The surface this binder covers on its target, a PaaI family thioesterase from an unclassified Paracoccus, consists of an exposed strand edge, the helix beside it and the neighbouring loops.

Target sequence: MLLDSACGIAVHSQLGANRGYTTLELKVSYLRGLSERSGKVRATGRTVSVGRRVAFAEATLHDGDGRLCATATSTLLVFDVENRQRAKDLPMTVRGEHGQG

Starting binder: QNDFRFIRFEIEIDLKELRQGSFPVRLRFHLEDGRSLIAEISVDKDRNEYELYLQFPDGKPVKIPFPVKSFREALFEAADRFKSYERELRRLQ

Structure prediction before any mutation:
Amino acid sequence: MLLDSACGIAVHSQLGANRGYTTLELKVSYLRGLSERSGKVRATGRTVSVGRRVAFAEATLHDGDGRLCATATSTLLVFDVENRQRAKDLPMTVRGEHGQG
Amino acid sequence: QNDFRFIRFEIEIDLKELRQGSFPVRLRFHLEDGRSLIAEISVDKDRNEYELYLQFPDGKPVKIPFPVKSFREALFEAADRFKSYERELRRLQ
């Protein structure tokens, strides 16, 4: 969840209005186990490239001591979202009515 | 369209708090110039509700007026609000 979300939010933040994404591939490498003893865990995401139809992102996961616990790379499909479903009075606020990825 | 100048994005959870019925998730959006935009998603598992709070660099916290319906929707709402903020800053400069 966290690694995919970090990749997705990174890509989403680069997209213009009425663009959606869905994850095509997520490869995760686990380096260290996690438990409640890990404390605050932090997933850090960034885009590698964002094209018209395909985006690439990567993420890392660190535990509360700052140790690297996992890495991920992701390939995402980028697509246009139909404007009719989002033509409400609250810009940028009503999402998910039509199942965006 | 103008490129957004976010360089990395952090999602933080305290694993000790996941067993609670309500817990916070912190988001941090890092701008290229070193500034950060911070959001907090308050997750209420009992009601399946997500409250979103935004902290802008000018120090004015903003609560989104009603719960969003999922964690993913809260992430998107935060990202969309921060994209608009960054775009407005560029227009003013």

All structures and outcomes here are computed, with no affinity ever measured.

The binder's first strand pairs with the target's backbone at Val41, Ala43 and Gly45, while its helix lies near the target's Ile9, His12 and Tyr21. Each candidate is compared with the reference, meaning the best design so far, initially the starting binder.

The first candidate, E10I, replaces a strand glutamate lying against the target's Arg42 and Thr44. With E10I applied, predicted binding is reduced. Isoleucine reaches both residues, but the pose shifts and the binder's Phe9 loses its backbone hydrogen bond to the target's Gly45. An acid probably suits the nearby arginine better.

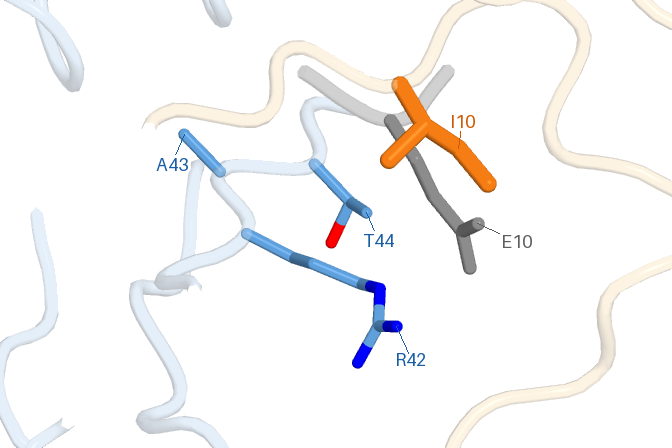
E10I beside the target's Arg42 and Thr44, with the old side chain gray, the new one orange and target residues blue. In every panel, a dashed line is a polar contact in that particular model; the text follows the consensus of the predictions, so the two can differ.

S84I changes a helix serine that has no consistent target contact. According to the prediction, this variant binds about as well as the reference. Isoleucine finds no lasting partner either, which likely explains the indifference.

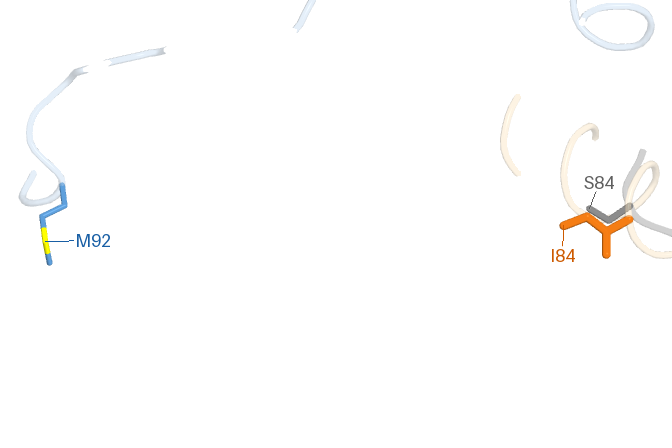
S84I and the target's Met92.

E10K comes paired with K83D. The binder's Glu10 touches the target's Arg42 and Thr44, and its helix residue Lys83 meets the target's Ser13 and hydrogen-bonds to the backbone of His12 and Leu15. If you make both edits, expected binding drops sharply. No reliable pose emerges. Either charge reversal could be responsible: lysine would face an arginine, and aspartate cannot donate hydrogen bonds to backbone carbonyls.

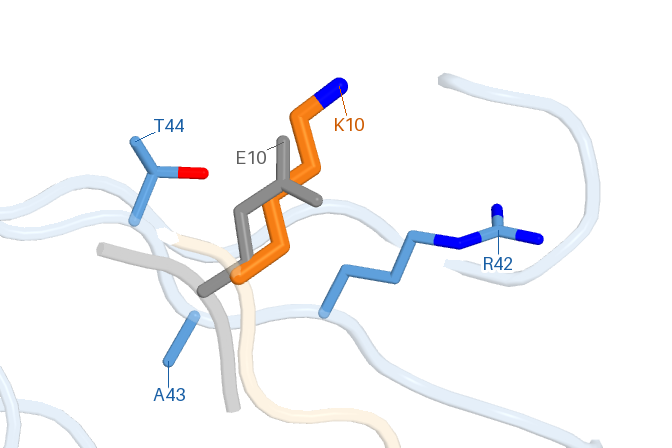
E10K with the target's Arg42, Ala43 and Thr44.

E12D and I13V shorten adjacent strand residues. The binder's Glu12 touches the target's Lys40 and forms a salt bridge with Arg42, while Ile13 pairs with the target's Val41 backbone. Modelled engagement persists essentially unchanged. Aspartate keeps the bridge, valine keeps the pairing and reaches the target's Leu2, and the binder's Glu10 now also bridges to Arg42. Preserving charge and backbone bonding seems sufficient.

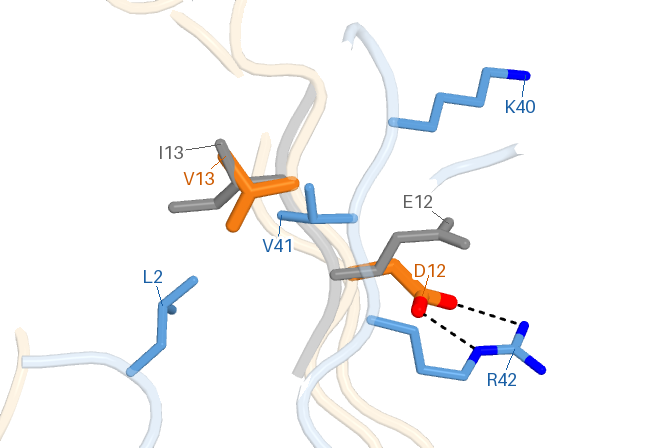
E12D and I13V with the target's Leu2, Lys40, Val41 and Arg42.

L15N alters a loop leucine that rests on the target's Ser35 and Val41 and bonds to Gly39 through its backbone. With this edit, predicted binding is roughly maintained. Asparagine gives up the leucine's packing but keeps the backbone bond and adds a side-chain hydrogen bond to Gly39, plausibly an even trade.

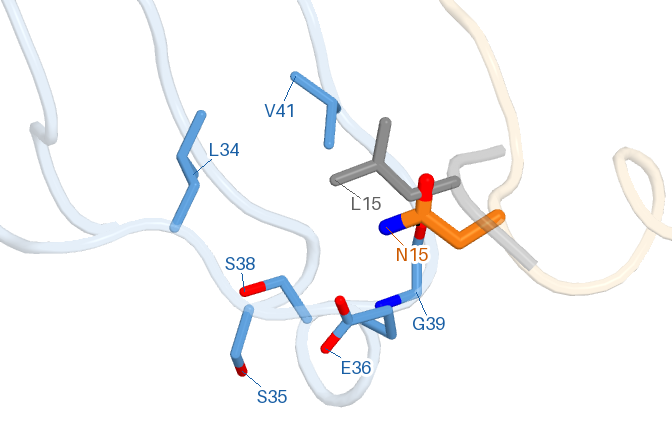
L15N near the target's Ser35, Gly39 and Val41.

L15F takes that same leucine, together with D80S in the helix, where aspartate hydrogen-bonds to the target's His12 and pairs with Arg95. The prediction has this variant binding far worse than the reference. Its placement is too uncertain to read contacts from. The ring may crowd the loop, or serine may be a poor substitute for the acid, but the effects cannot be separated.

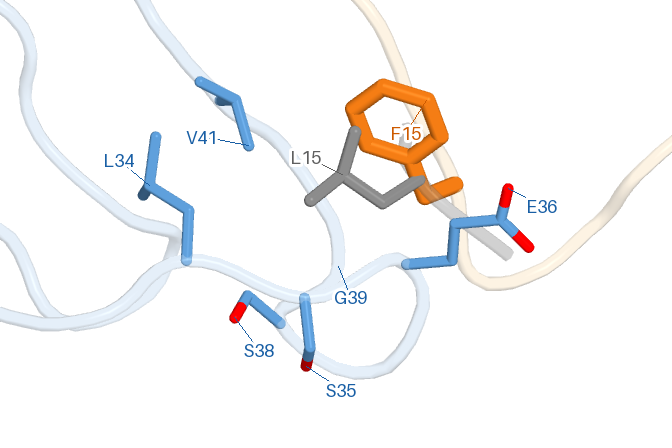
L15F near the target's Ser35, Gly39 and Val41.

L75F enlarges a helix leucine that only grazes the target's Ser5 and Ile9. Make this edit and computed binding goes down. Phenylalanine does settle against both, but the pose moves and the binder's Ala79 loses the target's Ile9. The extra bulk may prop the helices apart.

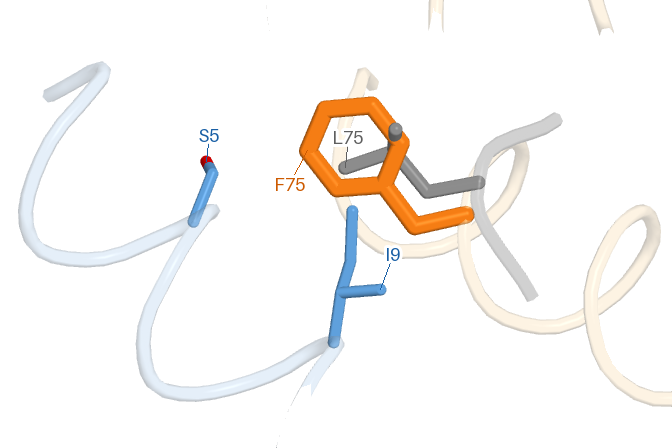
L75F facing the target's Ser5 and Ile9.

I7F and R8I sit early in the binder's strand, where Ile7 brushes the target's Arg46 and Arg8 lies on Thr44. Predicted engagement falls steeply. There is no dependable model of the complex, so the cause could lie with either edit or both.

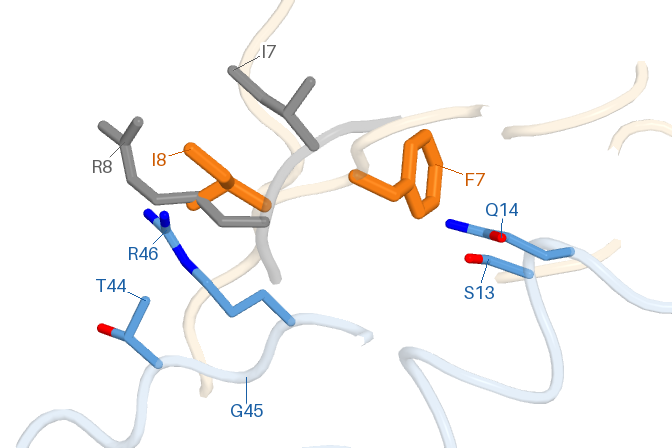
I7F and R8I near the target's Thr44, Gly45 and Arg46.

E10Y puts an aromatic ring in place of the glutamate beside the target's Arg42 and Thr44. With E10Y applied, binding is expected to weaken. Tyrosine touches only Arg42, and as with isoleucine, the binder shifts and loses its backbone bond to the target's Gly45. Both results suggest the negative charge helps seat the strand.

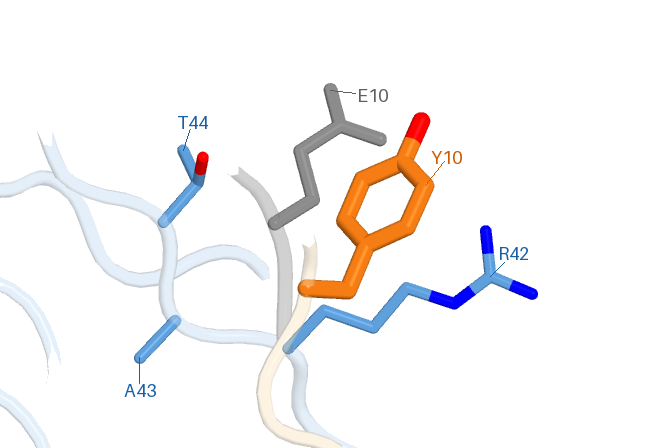
E10Y with the target's Arg42, Ala43 and Thr44.

D80L removes the helix aspartate that engages the target's His12 and Arg95. According to the prediction, this variant binds worse than the reference. Leucine makes no stable contact and the pose changes, presumably because a hydrocarbon can supply neither the hydrogen bond nor the salt bridge.

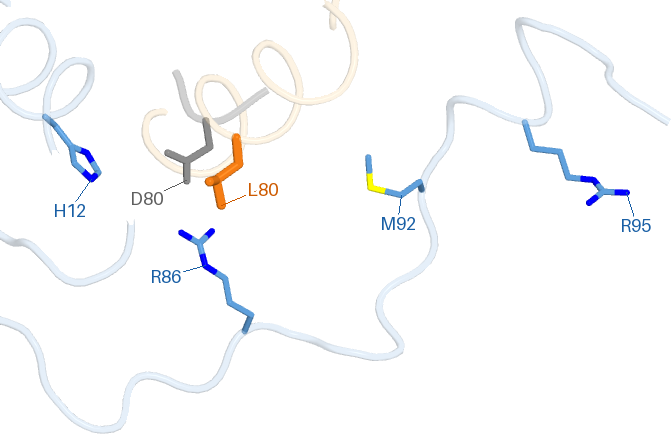
D80L with the target's His12, Arg86, Met92 and Arg95.

E12K and K83M change the glutamate next to the target's Lys40 and Arg42, and the lysine bonded to the target's His12 and Leu15 backbone. If you make both, predicted binding plunges. No convincing pose remains. The new lysine would face positive charges, and methionine lacks the amino group for those backbone bonds, so either could matter.

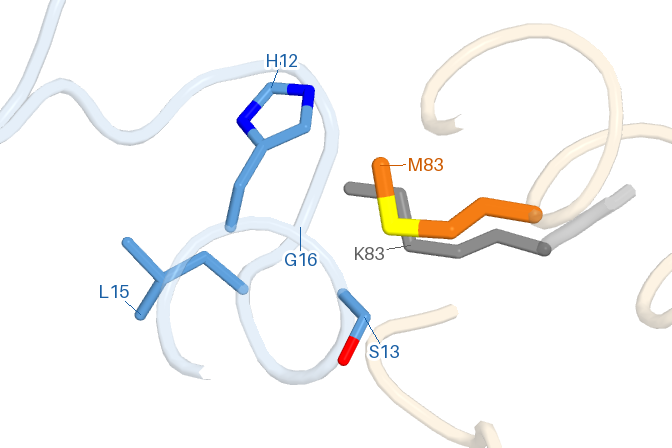
K83M with the target's His12, Ser13, Leu15 and Gly16.

R19W replaces a loop arginine that forms a salt bridge with the target's Glu36. Modelled engagement wanes. Tryptophan still touches Glu36 without the charge pairing, the binder's Lys16 loses that residue, and its Arg26 comes close to the target's like-charged Lys40. The bulky ring may be disturbing the loop.

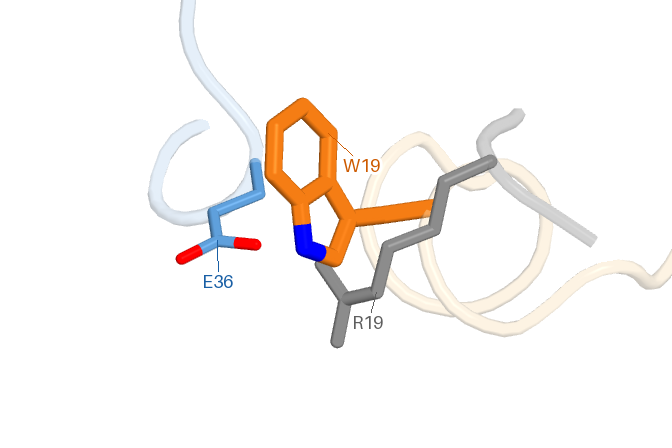
R19W and the target's Glu36.

I7L swaps the strand isoleucine that skims the target's Arg46 for its isomer. With I7L applied, predicted binding is greatly reduced. Leucine has no persistent target contact, and the binder's Lys83 slips off the target's Ser13, which hardly explains so large a change. Isoleucine's beta-branching may help shape the strand, an idea also compatible with the earlier I7F pair.

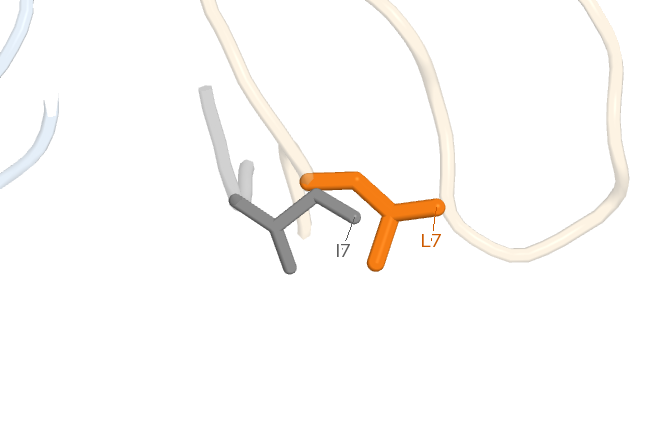
I7L, with no target residue near enough to draw.

F9M arrives with R19G. The binder's Phe9 sits on the target's Ile9, Ala10 and Ser13 and pairs with Gly45, while Arg19 bridges to the target's Glu36. This variant is predicted to bind much like the reference. In a shifted pose, methionine keeps all those contacts except Ser13. Glycine lets go of Glu36, but the binder's Leu15 now reaches it, and its Asp14 and Lys16 meet the target's Gly39. That rearrangement may compensate, so the salt bridge looks dispensable in this combination.

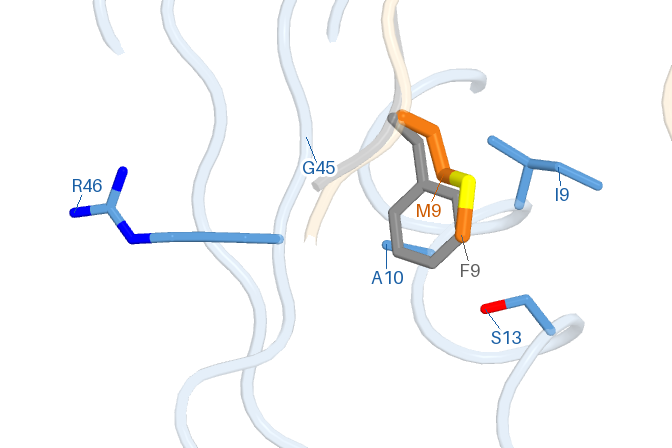
F9M with the target's Ile9, Ala10, Ser13 and Gly45.

F6E and K16F alter loops at opposite ends of the strand, where the binder's Phe6 grazes the target's Ser13 and Gln14, and Lys16 touches Glu36. Make these edits and expected binding declines. Glutamate only brushes the target's Arg46, while the new phenylalanine stays on Glu36. The pose shifts, separating the binder's Phe9 from the target's Ala10 and its Phe29 from Ile9. That lost packing may be the cost, though neither edit is isolated.

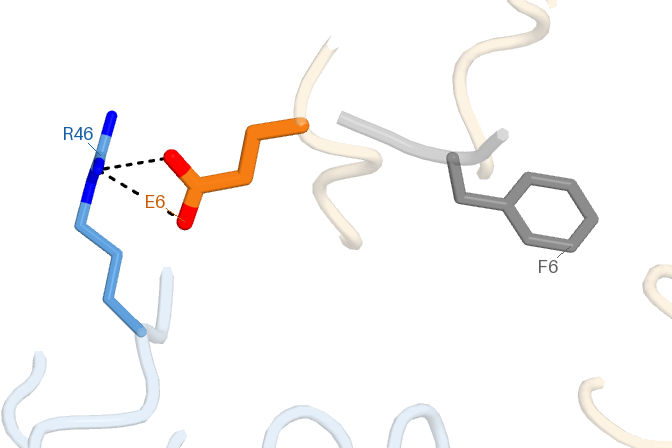
F6E near the target's Arg46, with the old binder laid onto the new pose.

F4Y and R72A change a loop phenylalanine against the target's Gln14 and a helix arginine against the target's Tyr21. Computed engagement weakens. Tyrosine holds no regular contact, and alanine touches the target's Gln100 instead of Tyr21. Either loss might account for the result.

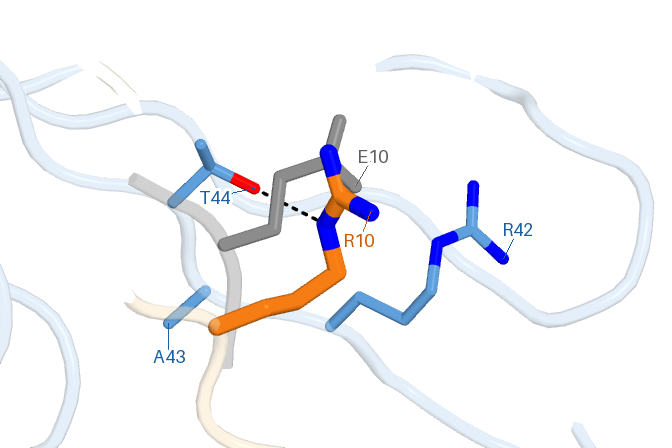
E10R with the target's Arg42, Ala43 and Thr44.



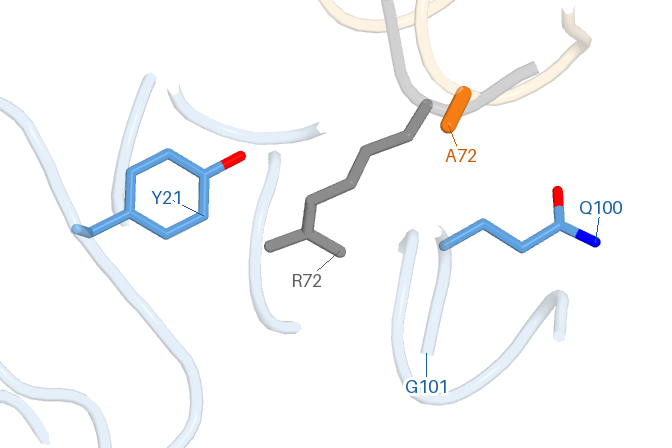
R72A with the target's Tyr21, Gln100 and Gly101.

F76I trims a helix phenylalanine lying on the target's His12 and Tyr21. According to the prediction, this variant binds better than the reference. Isoleucine keeps His12 and releases Tyr21, while the binder's Leu75 now rests on the target's Ser5. A smaller side chain may let the helices fit more snugly. F76I is carried forward as the new reference.

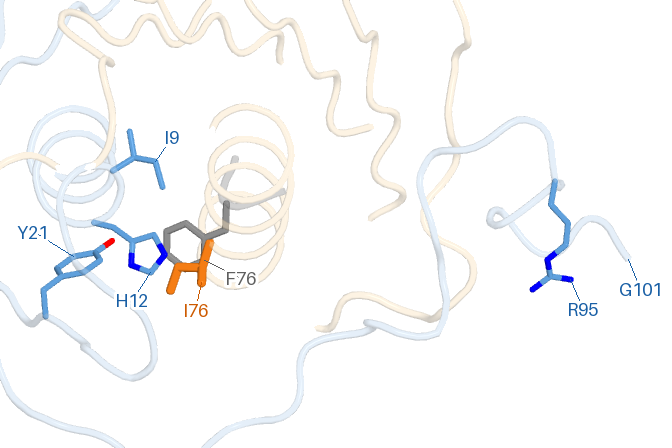
F76I with the target's Ile9, His12 and Tyr21.

F6I and E86V are added to that design. The binder's Phe6 only skims the target's Ser13 and Gln14, and Glu86, in the helix, has no steady partner. If you make both edits, predicted binding goes up. Ile6 nestles against Ser13 and its backbone hydrogen-bonds to Gln14, while the binder's Ile76 gains the target's Ile9, though Leu75 loses Ser5. Val86 stays clear of the target. The contacts point toward F6I, but neither edit is tested alone, and both are kept.

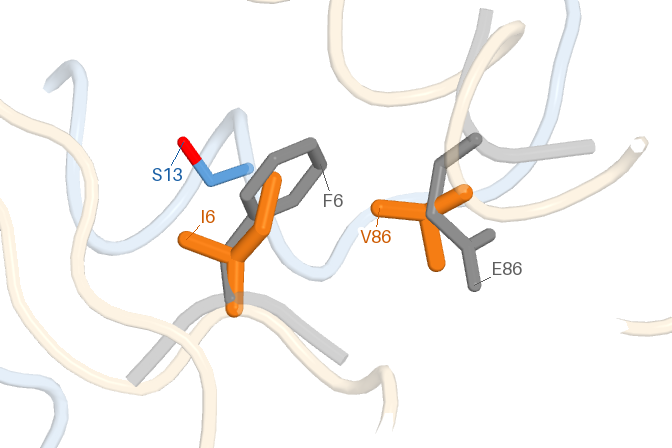
F6I and E86V, with the target's Ser13.

The best design overall carries F6I, F76I and E86V, and is predicted to bind far better than the starting binder, with a confidently modelled interface.

Final binder: QNDFRIIRFEIEIDLKELRQGSFPVRLRFHLEDGRSLIAEISVDKDRNEYELYLQFPDGKPVKIPFPVKSFREALIEAADRFKSYVRELRRLQ

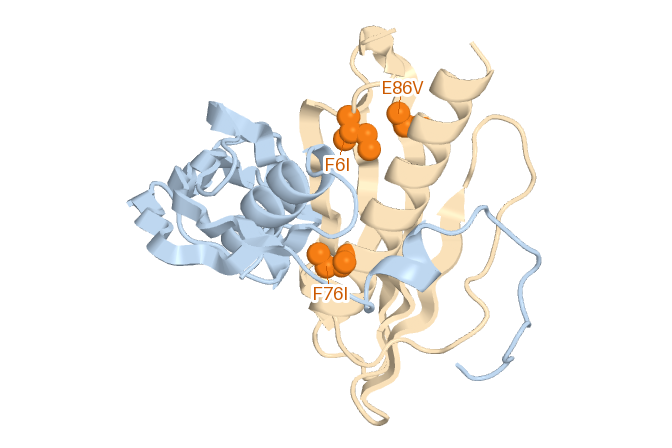
The final complex, with the target pale blue, the binder pale orange and side chains that differ from the start as orange spheres.

For this target, the predictions favor a strand whose positions 9, 11 and 13 pair with the target's Gly45, Ala43 and Val41 and turn hydrophobic side chains toward its helix. They favor acids at binder positions 10 and 12, near the target's Arg42 and Lys40, and isoleucine at 7 despite its minimal contact. Loop position 15 accepts leucine or asparagine, and isoleucine at 6 fits beside the target's Ser13.

On the binder's helix, the preference is for moderate hydrophobic residues, Leu75 and Ile76, over the target's Ile9. Keep Asp80 for the target's His12 and, on evidence from paired edits only, Lys83 for the nearby backbone and Arg72 for Tyr21. The models argue against positive charge facing the target's Arg42, hydrophobic replacements at binder positions 10 and 80, and bulky rings at 19 and 75.